# Mutating a minibinder against the PAZ domain of rice Argonaute 16

The target is the PAZ domain of Argonaute 16 from rice (Oryza sativa subsp. japonica). The site combines strands that offer exposed backbone and hydrophobic side chains with a neighbouring helix and its polar end.

Target sequence: PVFDFLLTNQNVRDIRDIDWPRAKKMLKNLRVKAIHNNMEFKIIGLSDEPCSRQTFPMKVRNGSSEGETVEITVQEYFKSKQVDLTMPYLPCLDVGKPKRPNYVPIELCHMVS

Starting binder, 63 residues: HRHLTAAERHRERVQREHVRKLERVLREAAASGGPSAAQRREIARLKRLAEIFKNGEEFEAAQ

In silico complex, binder last:
């Protein structure tokens, strides 16, 4: 799990003691596997807000409509998919592209060796 | 009432959560003399999310 990697790397026992700027530098360009969909990603950064507050545009499909989007928090989105986050106060991993962020909760990711 | 499927019950719970958040924002706005611009955006967002889950609209992450 990415969480365990961070604790070991910074030699701390409590996630509340993590230095997030340092964690961002350490995680950048590493690969992870998201357990909810088994997809592998390259980490490009961290979200600016915790999963409970970080929003992204969610696409709403109404058949032939050109696609409405609505802002939804990462926590709300995963709740809608029946995934209750246990640590919504942590930042998300950004596994997207520089102008297209793709946020995945850290608790759902494992390091790929 | 009729039996709801597990998916329908879940969607109803999600919808109610958005409604509770909306009610909270409305109370905060009323206590401070009316909604700020940020609160107006949050109210609009929460209303739309509640509607999406009430109607069972299909949705997916952008990308």
């Amino acid at each position: 799990p990415v969480f365990d990697f961070l604790l070991t790397n910074q030699n701390v026992r409590d996630i509340r003691d993590i230095d997030w700027p340092r964690a961002k530098k350490m995680l950048k360009n590493l690969r992870v596997k998201a357990i909810h969909n088994n997809m592998e990603f390259k980490i490009i950064g961290l979200s600016d807000e915790p999963c409970s507050r970080q929003t992204f545009p969610m696409k709403v499909r109404n058949g032939s409509s050109e696609g409405e989007t609505v802002e939804i928090t990462v926590q709300e989105y995963f709740k809608s998919k029946q995934v209750d986050l246990t640590m919504p106060y942590l930042p998300c991993l950004d596994v997207g592209k520089p102008k297209r962020p793709n946020y995945v909760p850290i608790e759902l990711c494992h390091m790929v060796s | 009432h009729r039996h709801l499927t597990a998916a329908e019950r879940h969607r109803e719970r999600v919808q109610r959560e958005h409604v509770r958040k909306l009610e909270r924002v409305l109370r905060e706005a009323a206590a401070s003399g009316g909604p700020s611009a940020a609160q107006r955006r949050e109210i609009a967002r929460l209303k739309r999310l509640a509607e999406i889950f009430k109607n069972g609209e299909e949705f997916e992450a952008a990308q």

The binder has two helices and a tail. Its first helix lies against the target helix around E76, K79 and S80, and its second crosses target V60, V70 and I72. The tail runs alongside target residues 57 to 61.

Nothing here is measured; every structure and outcome is a prediction. Each step starts from the working design, the best one found up to that point.

## 1. H to R at position 10, N to E at 55, E to D at 60

Binder H10, in the first helix, hydrogen bonds to the backbone of target K79 and S80 and rests against Q82. Binder N55, in the second helix, has no steady partner. In the tail, E60 pairs with the backbone of target K59 and forms a salt bridge with R61.

Computed binding goes down sharply, and all three mutations are dropped. D60 preserves the glutamate's contacts, and E55 still has no partner. R10 gains a hydrogen bond to target Q82 but loses the one to K79, while binder F59 loses contact with target Y77 and K81. The long arginine may disturb the fit around the helix end, though no mutation is isolated here.

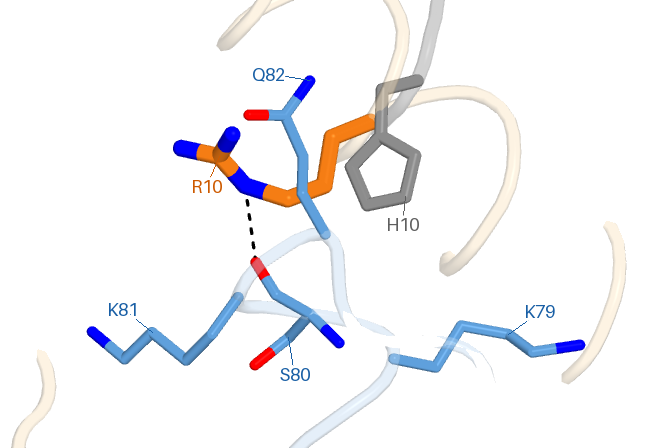
H to R at position 10, with the old side chain in gray, the new one in orange, and target K79, S80, K81 and Q82 in blue. Dashes in these pictures mark polar contacts in a single prediction; the discussion ignores those that don't recur across predictions.

## 2. L to N at position 49

L49, in the binder's second helix, sits against target V70 and I72. The calculation strongly disfavors asparagine, so leucine stays. The mutant cannot be placed reliably on the target, leaving no new contacts to inspect. Presumably a polar amide pays to shed water on this hydrophobic patch and gets little back.

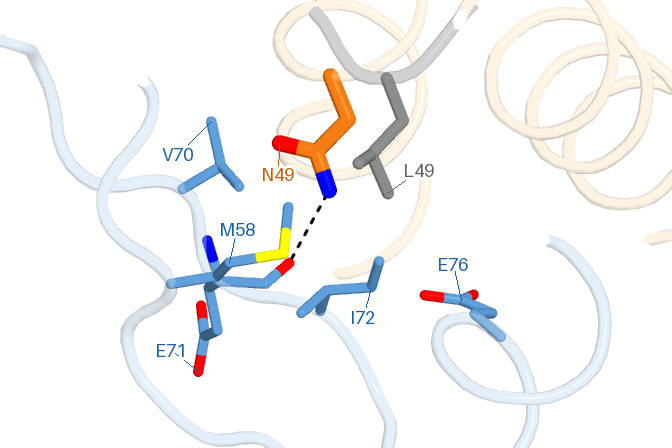
L to N at position 49, near target M58, V70 and I72.

## 3. F to Y at position 59

The tail's F59 nestles among target M58, Y77, S80 and K81. With tyrosine, computed binding goes up, and Y59 enters the working design. The ring keeps the same neighbours, and the residue now hydrogen bonds to both the backbone and the side chain of target S80. The likely benefit is a hydroxyl that finds a polar partner without sacrificing the aromatic packing.

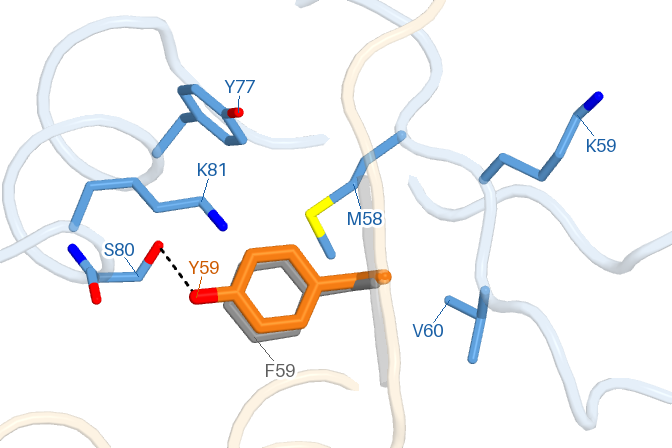
F to Y at position 59, among target M58, Y77, S80 and K81.

## 4. R to Y at position 45

From the second helix, binder R45 lies along target E71, hydrogen bonds to its backbone and forms a salt bridge with E76. By the model, the mutant is far less likely to bind, and arginine is retained. No trustworthy bound structure emerges. Tyrosine cannot replace the positive charge, and probably cannot span the target's strand and helix as a flexible arginine does.

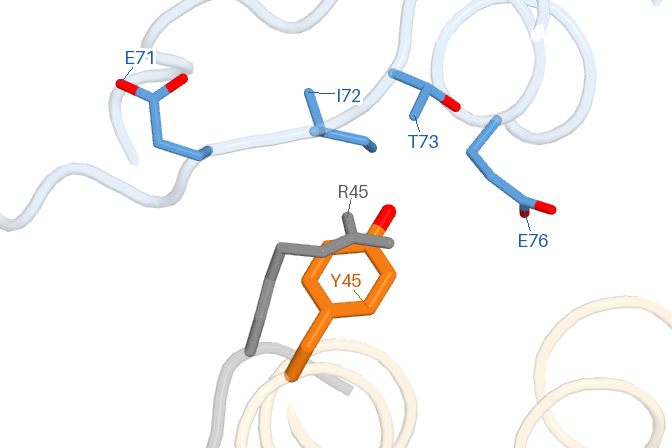
R to Y at position 45, beside target E71, I72, T73 and E76.

## 5. E to L at position 57

E57, early in the binder's tail, touches target V60. Computed binding is essentially unchanged, and the glutamate stays. Leucine also touches V60, while farther along the tail A62 gains contacts with target P57 and K59, and A61 leaves target Y77. Extra hydrophobicity at position 57 seems to buy little.

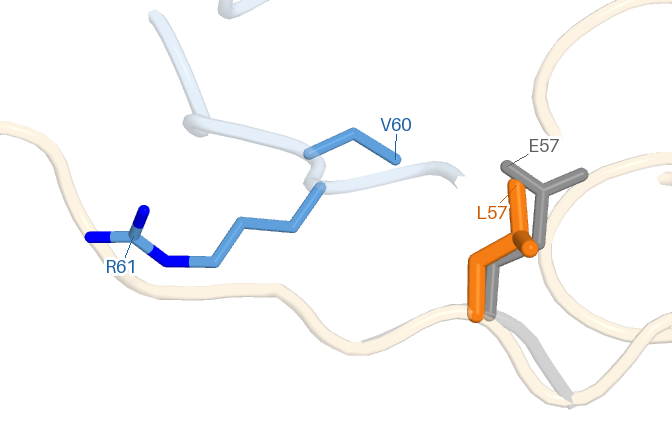
E to L at position 57, with target V60 and R61.

## 6. E to D at position 60

In the working design, binder E60 leans on target K59 and shares a backbone hydrogen bond with it. The calculation is about indifferent to the shorter side chain, so E60 remains. Aspartate loses the packing but keeps the backbone bond, which is probably what counts. This suggests that the loss in step 1 comes from the other mutations or from the combination.

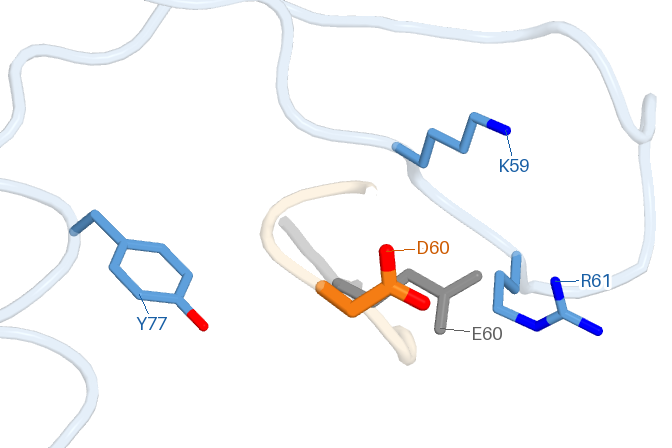
E to D at position 60, near target K59, R61 and Y77.

## 7. L to I at position 49

This mutation replaces the binder leucine over target V70 and I72 with its isomer. Computed binding goes down, and leucine is kept. Isoleucine reaches the same target residues, but binder I52 loses touch with V70. That also happens in step 6 without penalty, so the contacts alone do not explain the result. Branching closer to the backbone may suit the patch, or the binder's helix, less well.

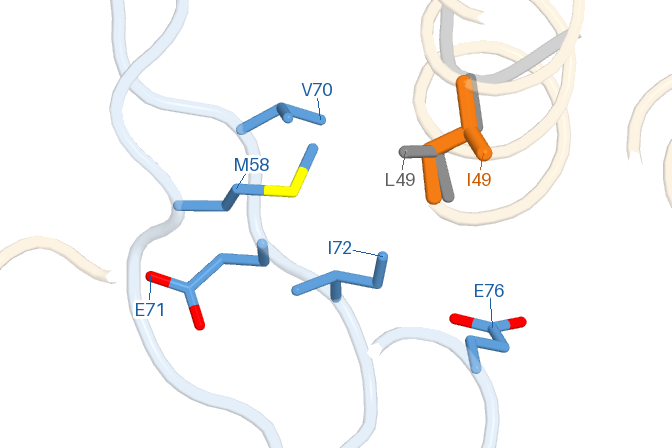
L to I at position 49, facing target M58, V70 and I72.

## 8. H to Q at position 10, E to D at 58, Y to F at 59

Binder H10 bonds to the backbone of target K79 and S80. In the tail, E58 meets target R61 through backbone pairing, packing and a salt bridge, and Y59 hydrogen bonds to target S80.

The combination is heavily disfavored by the calculation and is discarded. Q10 keeps the bond to K79 but not to S80, D58 keeps only the backbone pairing, and F59 packs without its hydrogen bonds. Step 3 suggests that removing the hydroxyl costs something, but the shares of the three mutations cannot be separated.

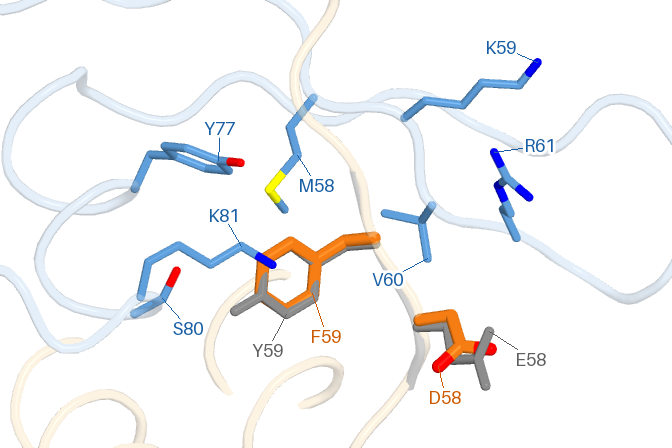
Y to F at position 59 and E to D at 58, with target M58, R61, Y77, S80 and K81.

## 9. H to N at position 10

Binder H10, which touches target Q82 and bonds to the backbone of K79 and S80, now changes alone. The model finds this variant more likely to bind, and N10 joins Y59 in the working design.

Asparagine makes the same contacts as histidine, while nearby binder R13 gains a salt bridge with target D84 and lies against K79 despite their like charges. Backbone carbonyls at the end of a helix lack their usual partners, and a compact amide may cap them more neatly while leaving R13 room to settle.

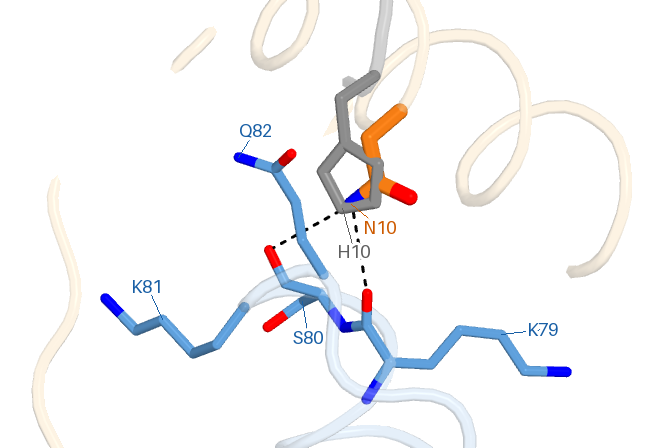
H to N at position 10, beside target K79, S80, K81 and Q82.

## 10. A to E at position 7

A7, near the start of the binder's first helix, only grazes target Q82. Computed binding holds level, and the mutation is not adopted. Glutamate is just as marginal a neighbour of Q82, so its charge probably faces mostly solvent.

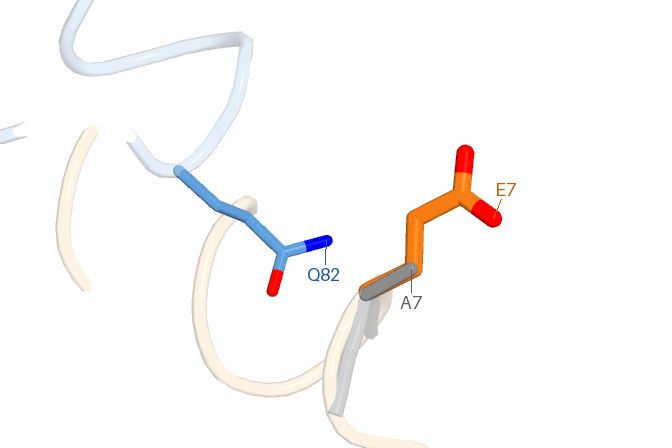
A to E at position 7, near target Q82.

## 11. N to L at position 10

Binder N10 hydrogen bonds to the backbone of target K79 and S80 and contacts Q82. Leucine is disfavored by the calculation, so asparagine stays. The Q82 contact survives, but the hydrogen bonds vanish, as does the salt bridge from binder R13 to target D84. Since leucine is roughly similar in shape, the missing hydrogen bond donor is the likely cause.

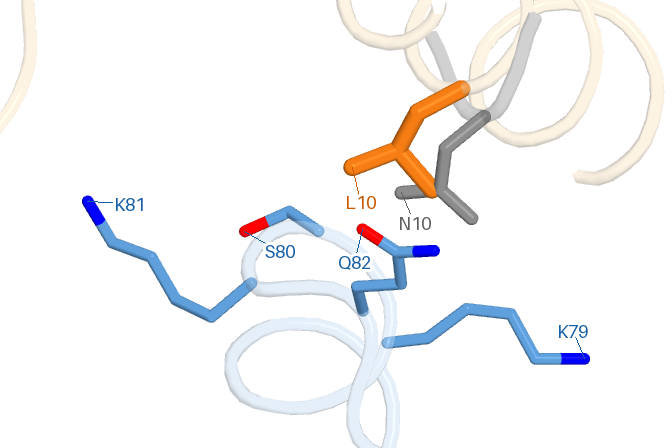
N to L at position 10, with target K79, S80, K81 and Q82.

## 12. E to M at position 57

At this stage binder E57 only brushes target V60, R61 and N62. The mutant is about as likely to bind, by the model, and E57 is retained. Methionine does settle against V60 and N62, but as with leucine in step 5, a greasier side chain here appears to add little.

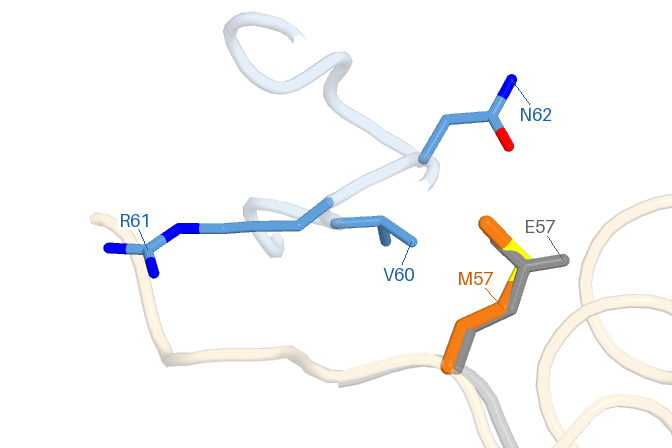
E to M at position 57, alongside target V60, R61 and N62.

## 13. A to N at position 7

Binder A7 still has only a glancing contact with target Q82. The calculation shows no clear preference, leaving alanine in place. Asparagine remains at the fringe too. Binder Y59 loses its packing and backbone bond with target S80 but keeps the bond to the serine side chain, hinting that this is the more useful link.

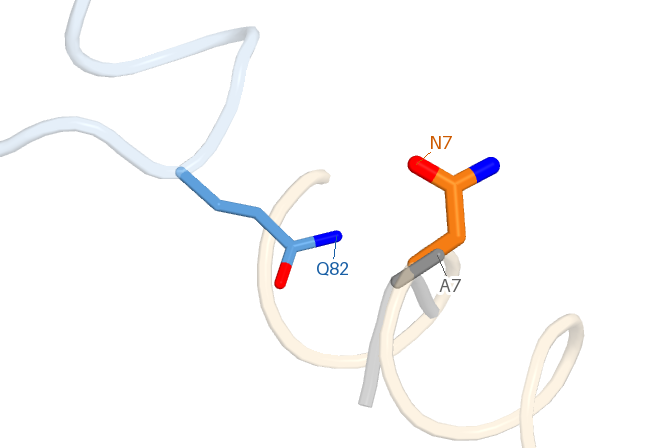
A to N at position 7, next to target Q82.

## 14. A to P at position 6, A to E at 7, H to F at 18

All three positions are in the binder's first helix. A6 and A7 scarcely reach target Q82, and H18 rests against target E76.

Computed binding goes up, and all three mutations are kept. P6 and E7 remain peripheral and F18 still rests against E76, so the contacts offer no clear explanation. Proline may stabilize the start of the helix, or phenylalanine may better cover the aliphatic part of E76. E7 alone is neutral in step 10, but neither of the others is tested separately.

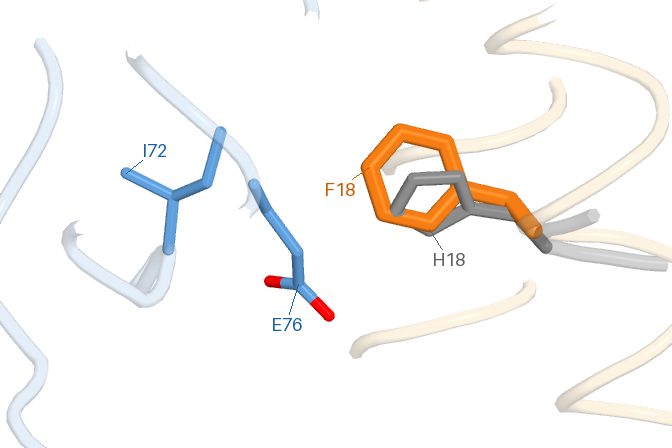
H to F at position 18, with target I72 and E76.

## The final design

The best design comes from step 14 and carries P6, E7, N10, F18 and Y59. The calculation favors it far above the start, and its interface is predicted with confidence.

Final sequence: HRHLTPEERNRERVQREFVRKLERVLREAAASGGPSAAQRREIARLKRLAEIFKNGEEYEAAQ

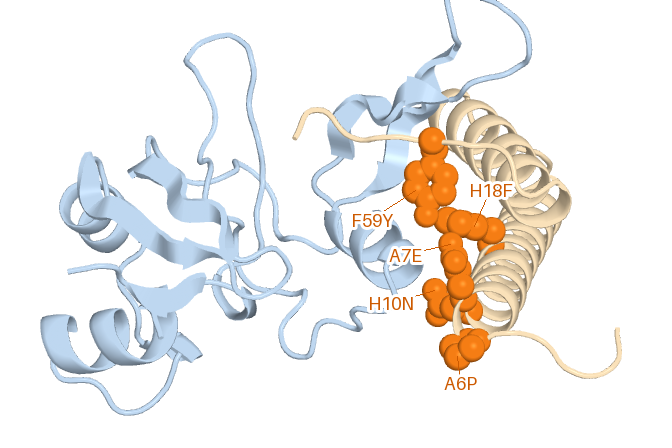
The whole final complex, with the target in pale blue, the binder in pale orange and the side chains that differ from the start as orange spheres.

## What this target wants from a binder

At the end of the target helix, the predictions favor well-placed hydrogen bond donors: a compact asparagine at binder position 10 for the backbone of target K79 and S80, and a tyrosine at 59 that packs among target M58, Y77 and K81 while bonding to S80. Along the strands, they favor leucine at binder position 49 over target V70 and I72, and arginine at 45 linking target E71 and E76.

Binder residues 58 and 60 pair with the backbone of target R61 and K59, and either acidic side chain serves at 60. Binder positions 7 and 57 tolerate the substitutions tried, while P6 and F18 are supported only as part of a group.

The predictions argue against a polar amide or a beta-branched residue at 49, trading the charge at 45 for an aromatic ring, and removing the hydrogen bonding groups at 10 or 59. Longer polar side chains at 10 are also suspect, though they appear only alongside other mutations.